# Fitting a minibinder to ribonuclease VapC

A methionine at the very start of the target chain marks this site on ribonuclease VapC from Actinomycetes. Nearby strands, loops and helices supply the rest of the surface, which faces a 79-residue minibinder.

Target sequence: MRYVFVDTDVFSYLWQGVNVERYRRHLEGVIPALSFASVGELYYGAAKKGWGAKKLQSLEEAIRRYLIAPYHEDIARLWGTLRARAAAQGHALGAPQQANDLWVCATAIYYDAPLLTGNHRHFANFPGLSLLV

Starting binder: SEELFFSYFGDAPSSRQSRKMLEYASKDPDQIERLAFIIRSQKGLSEEQKEELIEYIRELGNLTHEEFSAAMDAFLASQ

Structure prediction before any mutation:
Amino acid sequence: MRYVFVDTDVFSYLWQGVNVERYRRHLEGVIPALSFASVGELYYGAAKKGWGAKKLQSLEEAIRRYLIAPYHEDIARLWGTLRARAAAQGHALGAPQQANDLWVCATAIYYDAPLLTGNHRHFANFPGLSLLV
Amino acid sequence: SEELFFSYFGDAPSSRQSRKMLEYASKDPDQIERLAFIIRSQKGLSEEQKEELIEYIRELGNLTHEEFSAAMDAFLASQ
């Protein structure tokens, strides 16, 4: 059994029951994982929208079904290197507003695990990143 | 047991980076509970097999880095 990262959008689709057929089959027999950046985006969205205690509890329970990829300094070093390289090449992931997506990439690369995303074009041809289609 | 673990998680410890994920997660009680939930949701395992896997992961969490590395190397050498 292998690790598979999901991005924030795929997490949200699975949790809300949207497009489940497209994504759930890729997660059978795997260890699903989230980057800390994805967890941060989920709680930012909840706080920005003013979610009450019951909806926050539902989010927390959904996140608890995922392994949260442990931090390591080498992930941060990789993120900085990847950002500088992407910016120099004009890749969209090098832009400041894409910092969280780049954390997802750096984490998946560091742990040698593929990323499941609905936005394949956004992550396509990123060096060292494996994508599930 | 050890054989069941490697039969089920064979891909997880096979790379140095996948090994790090497992080692780091097994040291964190919250991550162990997440792994336990994931294992308990598996369709192809008996309840006894699920309990064996979860107990083995807890045992991994009690190992030093050197003991963990030796256990993973011994598995790979047996391939």

Each step makes one substitution in the parent sequence, the best design so far. All structures and outcomes are computed, and none has been confirmed by experiment.

## Helix 3 near the target's Pro32 and Arg65

What does I38V do where the binder's Ile38 rests against the target's Pro32? Predicted binding is essentially unchanged. Valine keeps the contact, so the extra methyl group seems dispensable. The parent sequence retains isoleucine.

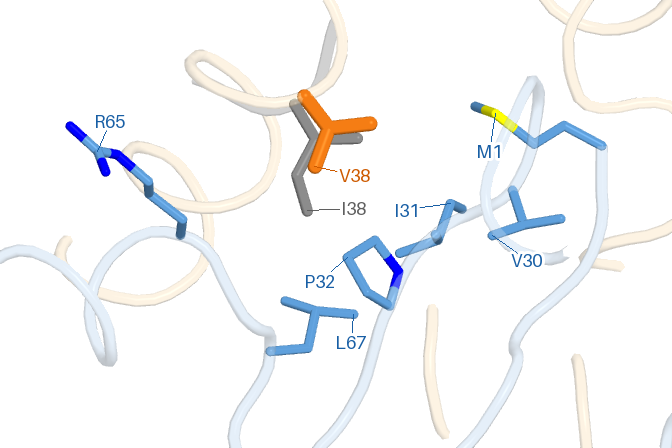
I38V, with the old side chain gray, the new one orange and target residues, including Ile31 and Pro32, blue. Throughout, dashed lines are the polar contacts of just the one model drawn; the discussion ignores those that don't recur across predictions.

How does F37Q fare, replacing a ring that lies against the target's Arg65? Affinity is expected to stay level, and Phe37 remains. Glutamine only grazes the target's Arg64 and Arg65, while the binder's Met21 gains contact with target Pro70.

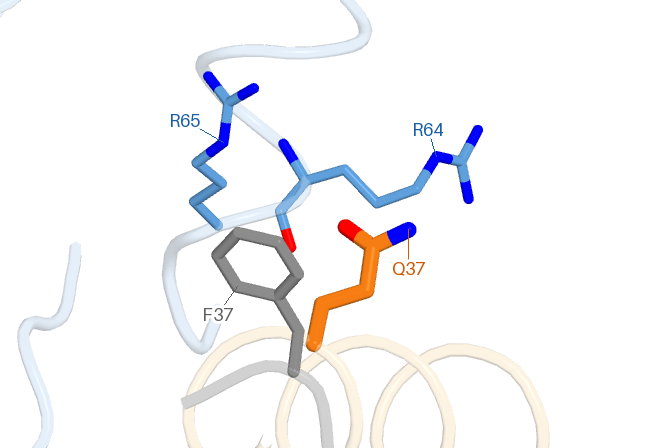
F37Q beside target Arg64 and Arg65.

## Helix 1 and the adjoining loop

The binder's Tyr8 touches the target's Met1, and their backbones share a hydrogen bond, so what follows from Y8W? Predicted binding holds steady, and Tyr8 stays. Tryptophan preserves both interactions and also reaches target Ile31, without evident benefit.

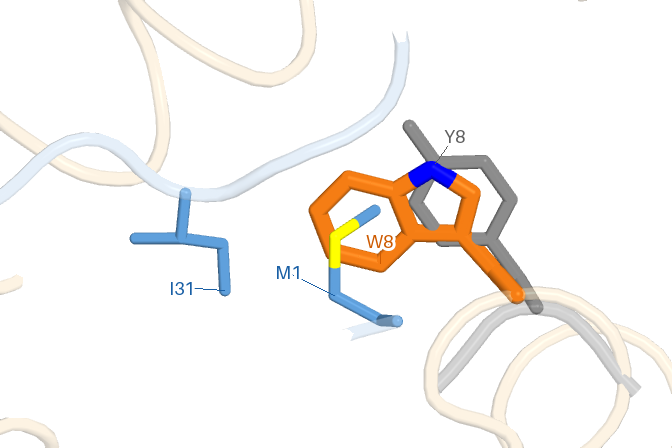
Y8W with target Met1 and Ile31.

What happens when F9V removes the binder ring touching target Ile31? The variant is predicted to bind about as well, and is not adopted. Valine instead meets target Met1 and forms a backbone hydrogen bond with it, perhaps an even trade.

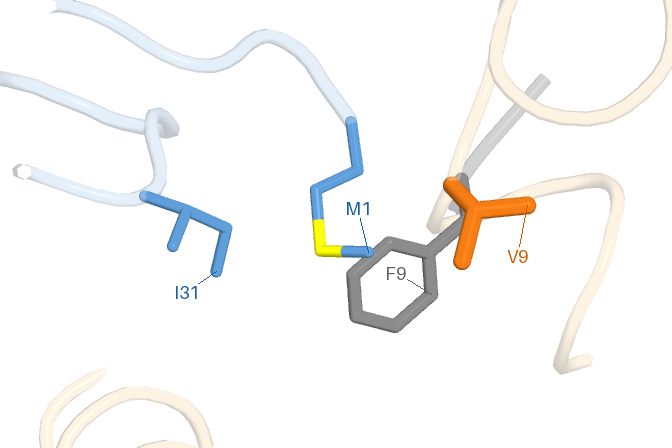
F9V with target Met1 and Ile31.

In the binder's loop, Gly10 only brushes target Met1, so what does G10Y bring? It is predicted to diminish binding and is dropped. Tyrosine does settle against Met1, but the loop may need backbone angles that glycine adopts more easily.

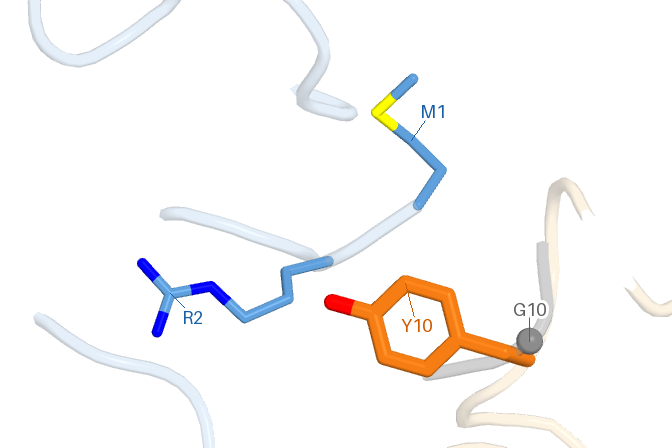
G10Y near target Met1 and Arg2.

What if F9W enlarges the binder ring beside target Ile31? Expected affinity is much the same, so Phe9 stays. Tryptophan keeps that contact and adds a backbone hydrogen bond to target Met1. In this parent sequence, the position seems tolerant of different sizes.

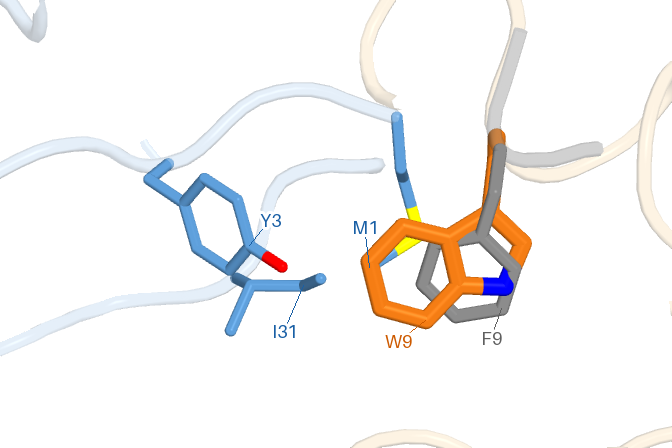
F9W among target Met1, Tyr3 and Ile31.

## Along the target's exposed backbone

On helix 3, the binder's Arg34 hydrogen-bonds to the backbone of target Ile63 and Tyr66 and lies against Arg64, Tyr66 and Ile68. How does R34K compare? It is expected to reduce affinity, so arginine stays. Lysine keeps the Tyr66 bond and meets target Leu67, but loses Ile63 and Ile68. With charge conserved, arginine's broader hydrogen-bonding head probably makes the difference.

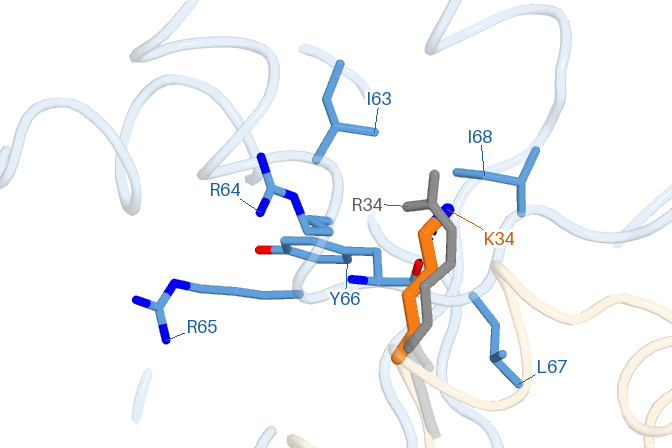
R34K alongside the target stretch from Ile63 to Ile68.

What comes of D11G, at a binder loop residue that scarcely reaches target Met1 and Arg2? It is predicted to boost binding and joins the parent sequence. Gly11 forms a backbone hydrogen bond with Met1, and the binder's Tyr8 gains contact with target Gly29. Added flexibility may let this segment seat better.

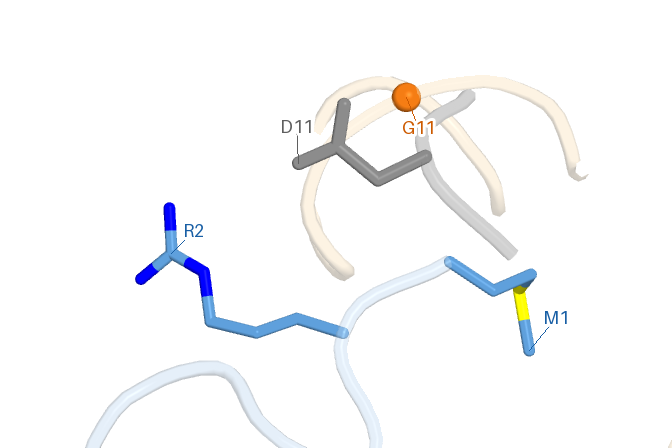
D11G near target Met1 and Arg2.

The binder's Gln31, on helix 3, touches target Leu67 and Ile68 and hydrogen-bonds to the Ile68 backbone. What is the effect of Q31L? The variant is predicted to bind far more weakly and is discarded. Leucine touches both residues and target Pro70, but its side chain cannot hydrogen-bond. The binder's Arg34 also loses its bond to target Tyr66. Nonpolar contact apparently cannot replace these polar anchors.

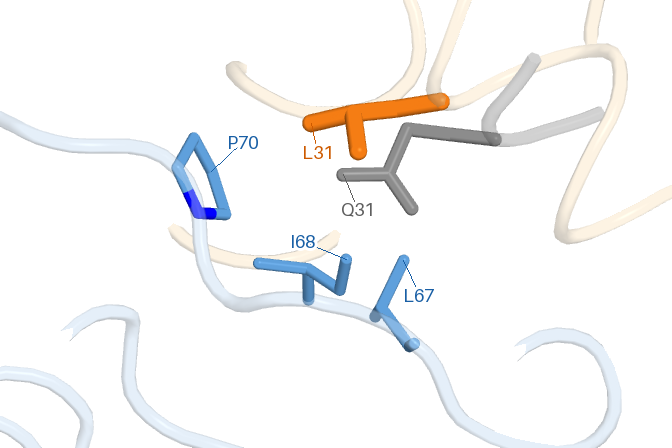
Q31L with target Leu67, Ile68 and Pro70.

The binder's Phe9 now covers target Gly29, Val30 and Ile31 and shares a backbone hydrogen bond with Arg2. Where does F9I lead? It is expected to reduce affinity, and Phe9 stays. Isoleucine finds no lasting contact, and the binder's Tyr8 loses Gly29. Since valine was tolerated earlier, the ring may matter more after D11G.

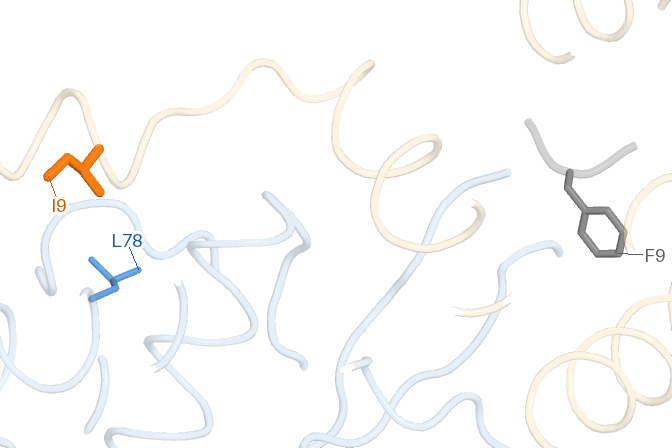
F9I, with the old binder overlaid on the new pose and target Leu78 drawn.

## Helices 2 and 3 across the target face

On helix 2, the binder's Ala25 touches target Leu67, so what does A25L change? It is predicted to diminish binding and is set aside. Leucine also reaches target Tyr3, but the binder's Met21 and Gln31 lose Leu67 while its Arg34 and Ile38 gain it. The added bulk probably disturbs its neighbours' fit.

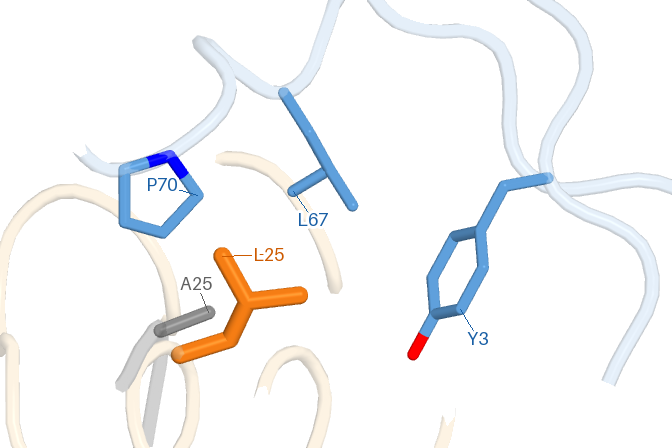
A25L with target Tyr3, Leu67 and Pro70.

What about S18R, where a helix 2 serine only skims target Met1, Tyr3 and Tyr111? It is expected to enhance affinity and is carried forward. Arginine lies against target Tyr3 and Asp112, forms a salt bridge with Asp112 and hydrogen-bonds to the backbones of Met1 and Asp112. Its own backbone bonds to Tyr3, and the binder's Ser15 gains a bond to Asp112. Length and positive charge likely suit this acidic spot.

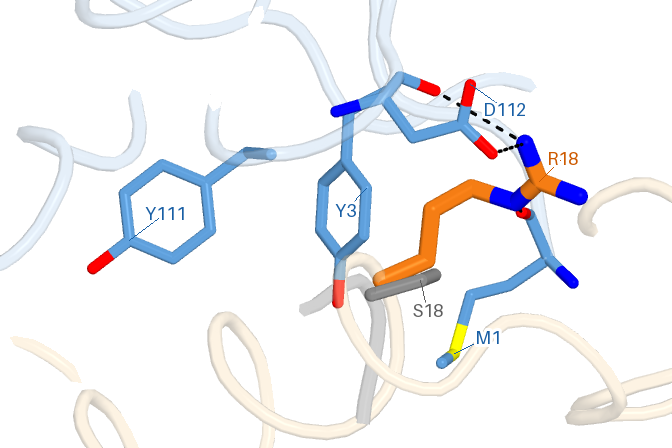
S18R among target Met1, Tyr3, Tyr111 and Asp112.

With the binder's Phe37 now against target Arg64, how does F37S fare? The variant is predicted to bind more weakly, so Phe37 remains. Serine hardly reaches target Arg64 or Arg65, and the binder's Ser15, Met21 and Tyr24 lose contacts. Glutamine made similarly faint contact in an earlier parent sequence without penalty, so local contacts alone do not explain this.

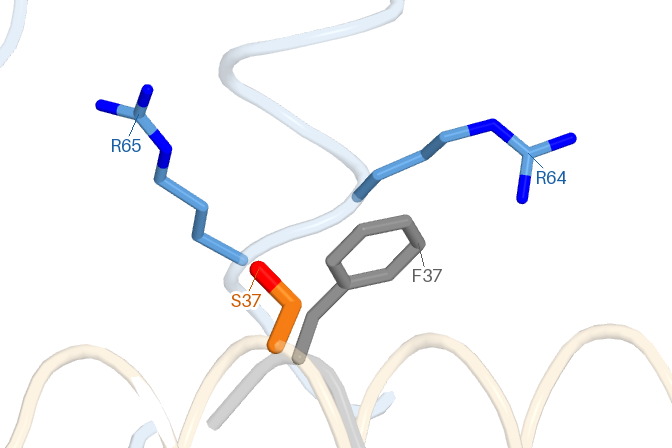
F37S beside target Arg64 and Arg65.

The binder's Met21, on helix 2, nestles among target Tyr3, Phe5, Leu67, Ala69 and Tyr111. What does M21F do? It is predicted to diminish binding and is not kept. The ring retains those partners and adds target Ala33 and Pro70, while the binder's Ala25 loses Leu67. Flexible methionine may fit this hydrophobic patch better than a rigid ring.

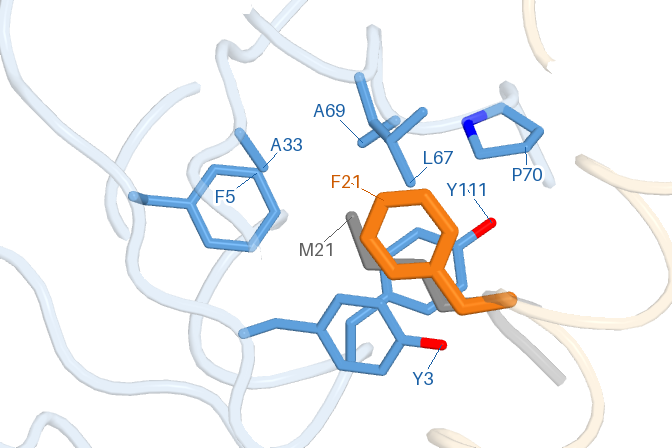
M21F amid target residues including Tyr3, Phe5, Leu67 and Tyr111.

## The binder loop beside the target's Met1

The binder's Ala12 now makes only glancing contact with target Met1, so what follows from A12F? It is expected to reduce affinity sharply and is dropped. Phenylalanine finds no stable partner, the binder shifts, and its Phe6, Tyr8 and Phe9 lose interactions. The loop may be unable to house a bulky ring in its original arrangement.

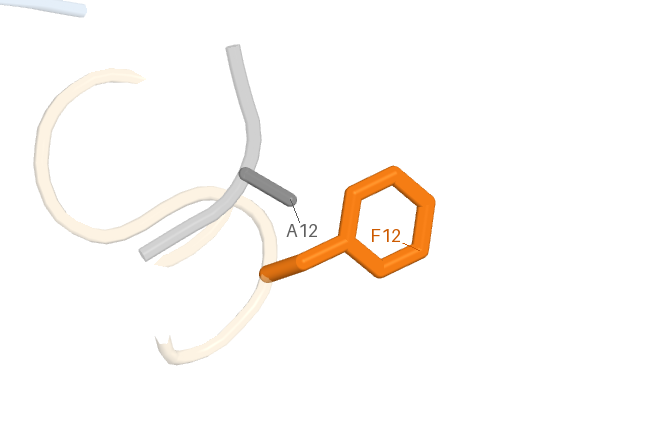
A12F, with no target residue near enough to draw.

How does A12Q compare at the same lightly engaged alanine? Predicted binding is about unchanged, and Ala12 stays. Glutamine just brushes target Met1, and may be easier to accommodate than a ring. The binder's Gly11 loses its bond to Met1, suggesting that this bond is not the whole benefit of D11G.

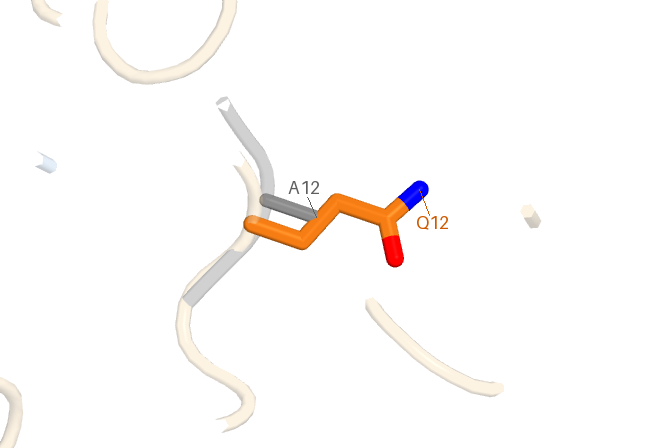
A12Q, with no target residue within drawing range.

## What this target wants from a binder

The best design carries D11G and S18R and is predicted to bind more tightly than the start, with a confidently modelled interface.

Final binder: SEELFFSYFGGAPSSRQRRKMLEYASKDPDQIERLAFIIRSQKGLSEEQKEELIEYIRELGNLTHEEFSAAMDAFLASQ

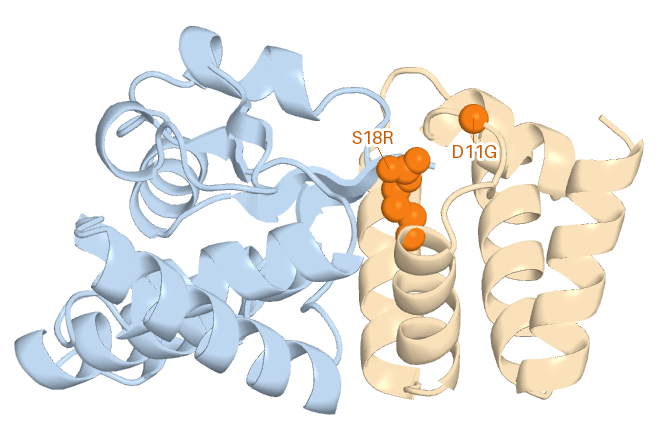
The final complex, with the target pale blue, the binder pale orange and side chains that differ from the start as orange spheres.

The predictions favor a hydrophobic centre flanked by polar anchors. On the binder, that means flexible Met21 against the target's aromatic patch, with small Ala25 nearby. Gln31 and Arg34 supply side-chain hydrogen bonds to the target backbone, while Arg18 pairs with target Asp112. Near the target's N-terminus, the predictions favor glycine at binder positions 10 and 11 and, alongside them, aromatic Phe9.

They disfavor aromatic rings at binder positions 10, 12 and 21, leucine at 25 or 31, lysine at 34, isoleucine at 9 and serine at 37. The largest predicted losses come from removing the polar anchor at 31 and putting a ring at 12. Touching more of the target does not by itself improve predicted binding.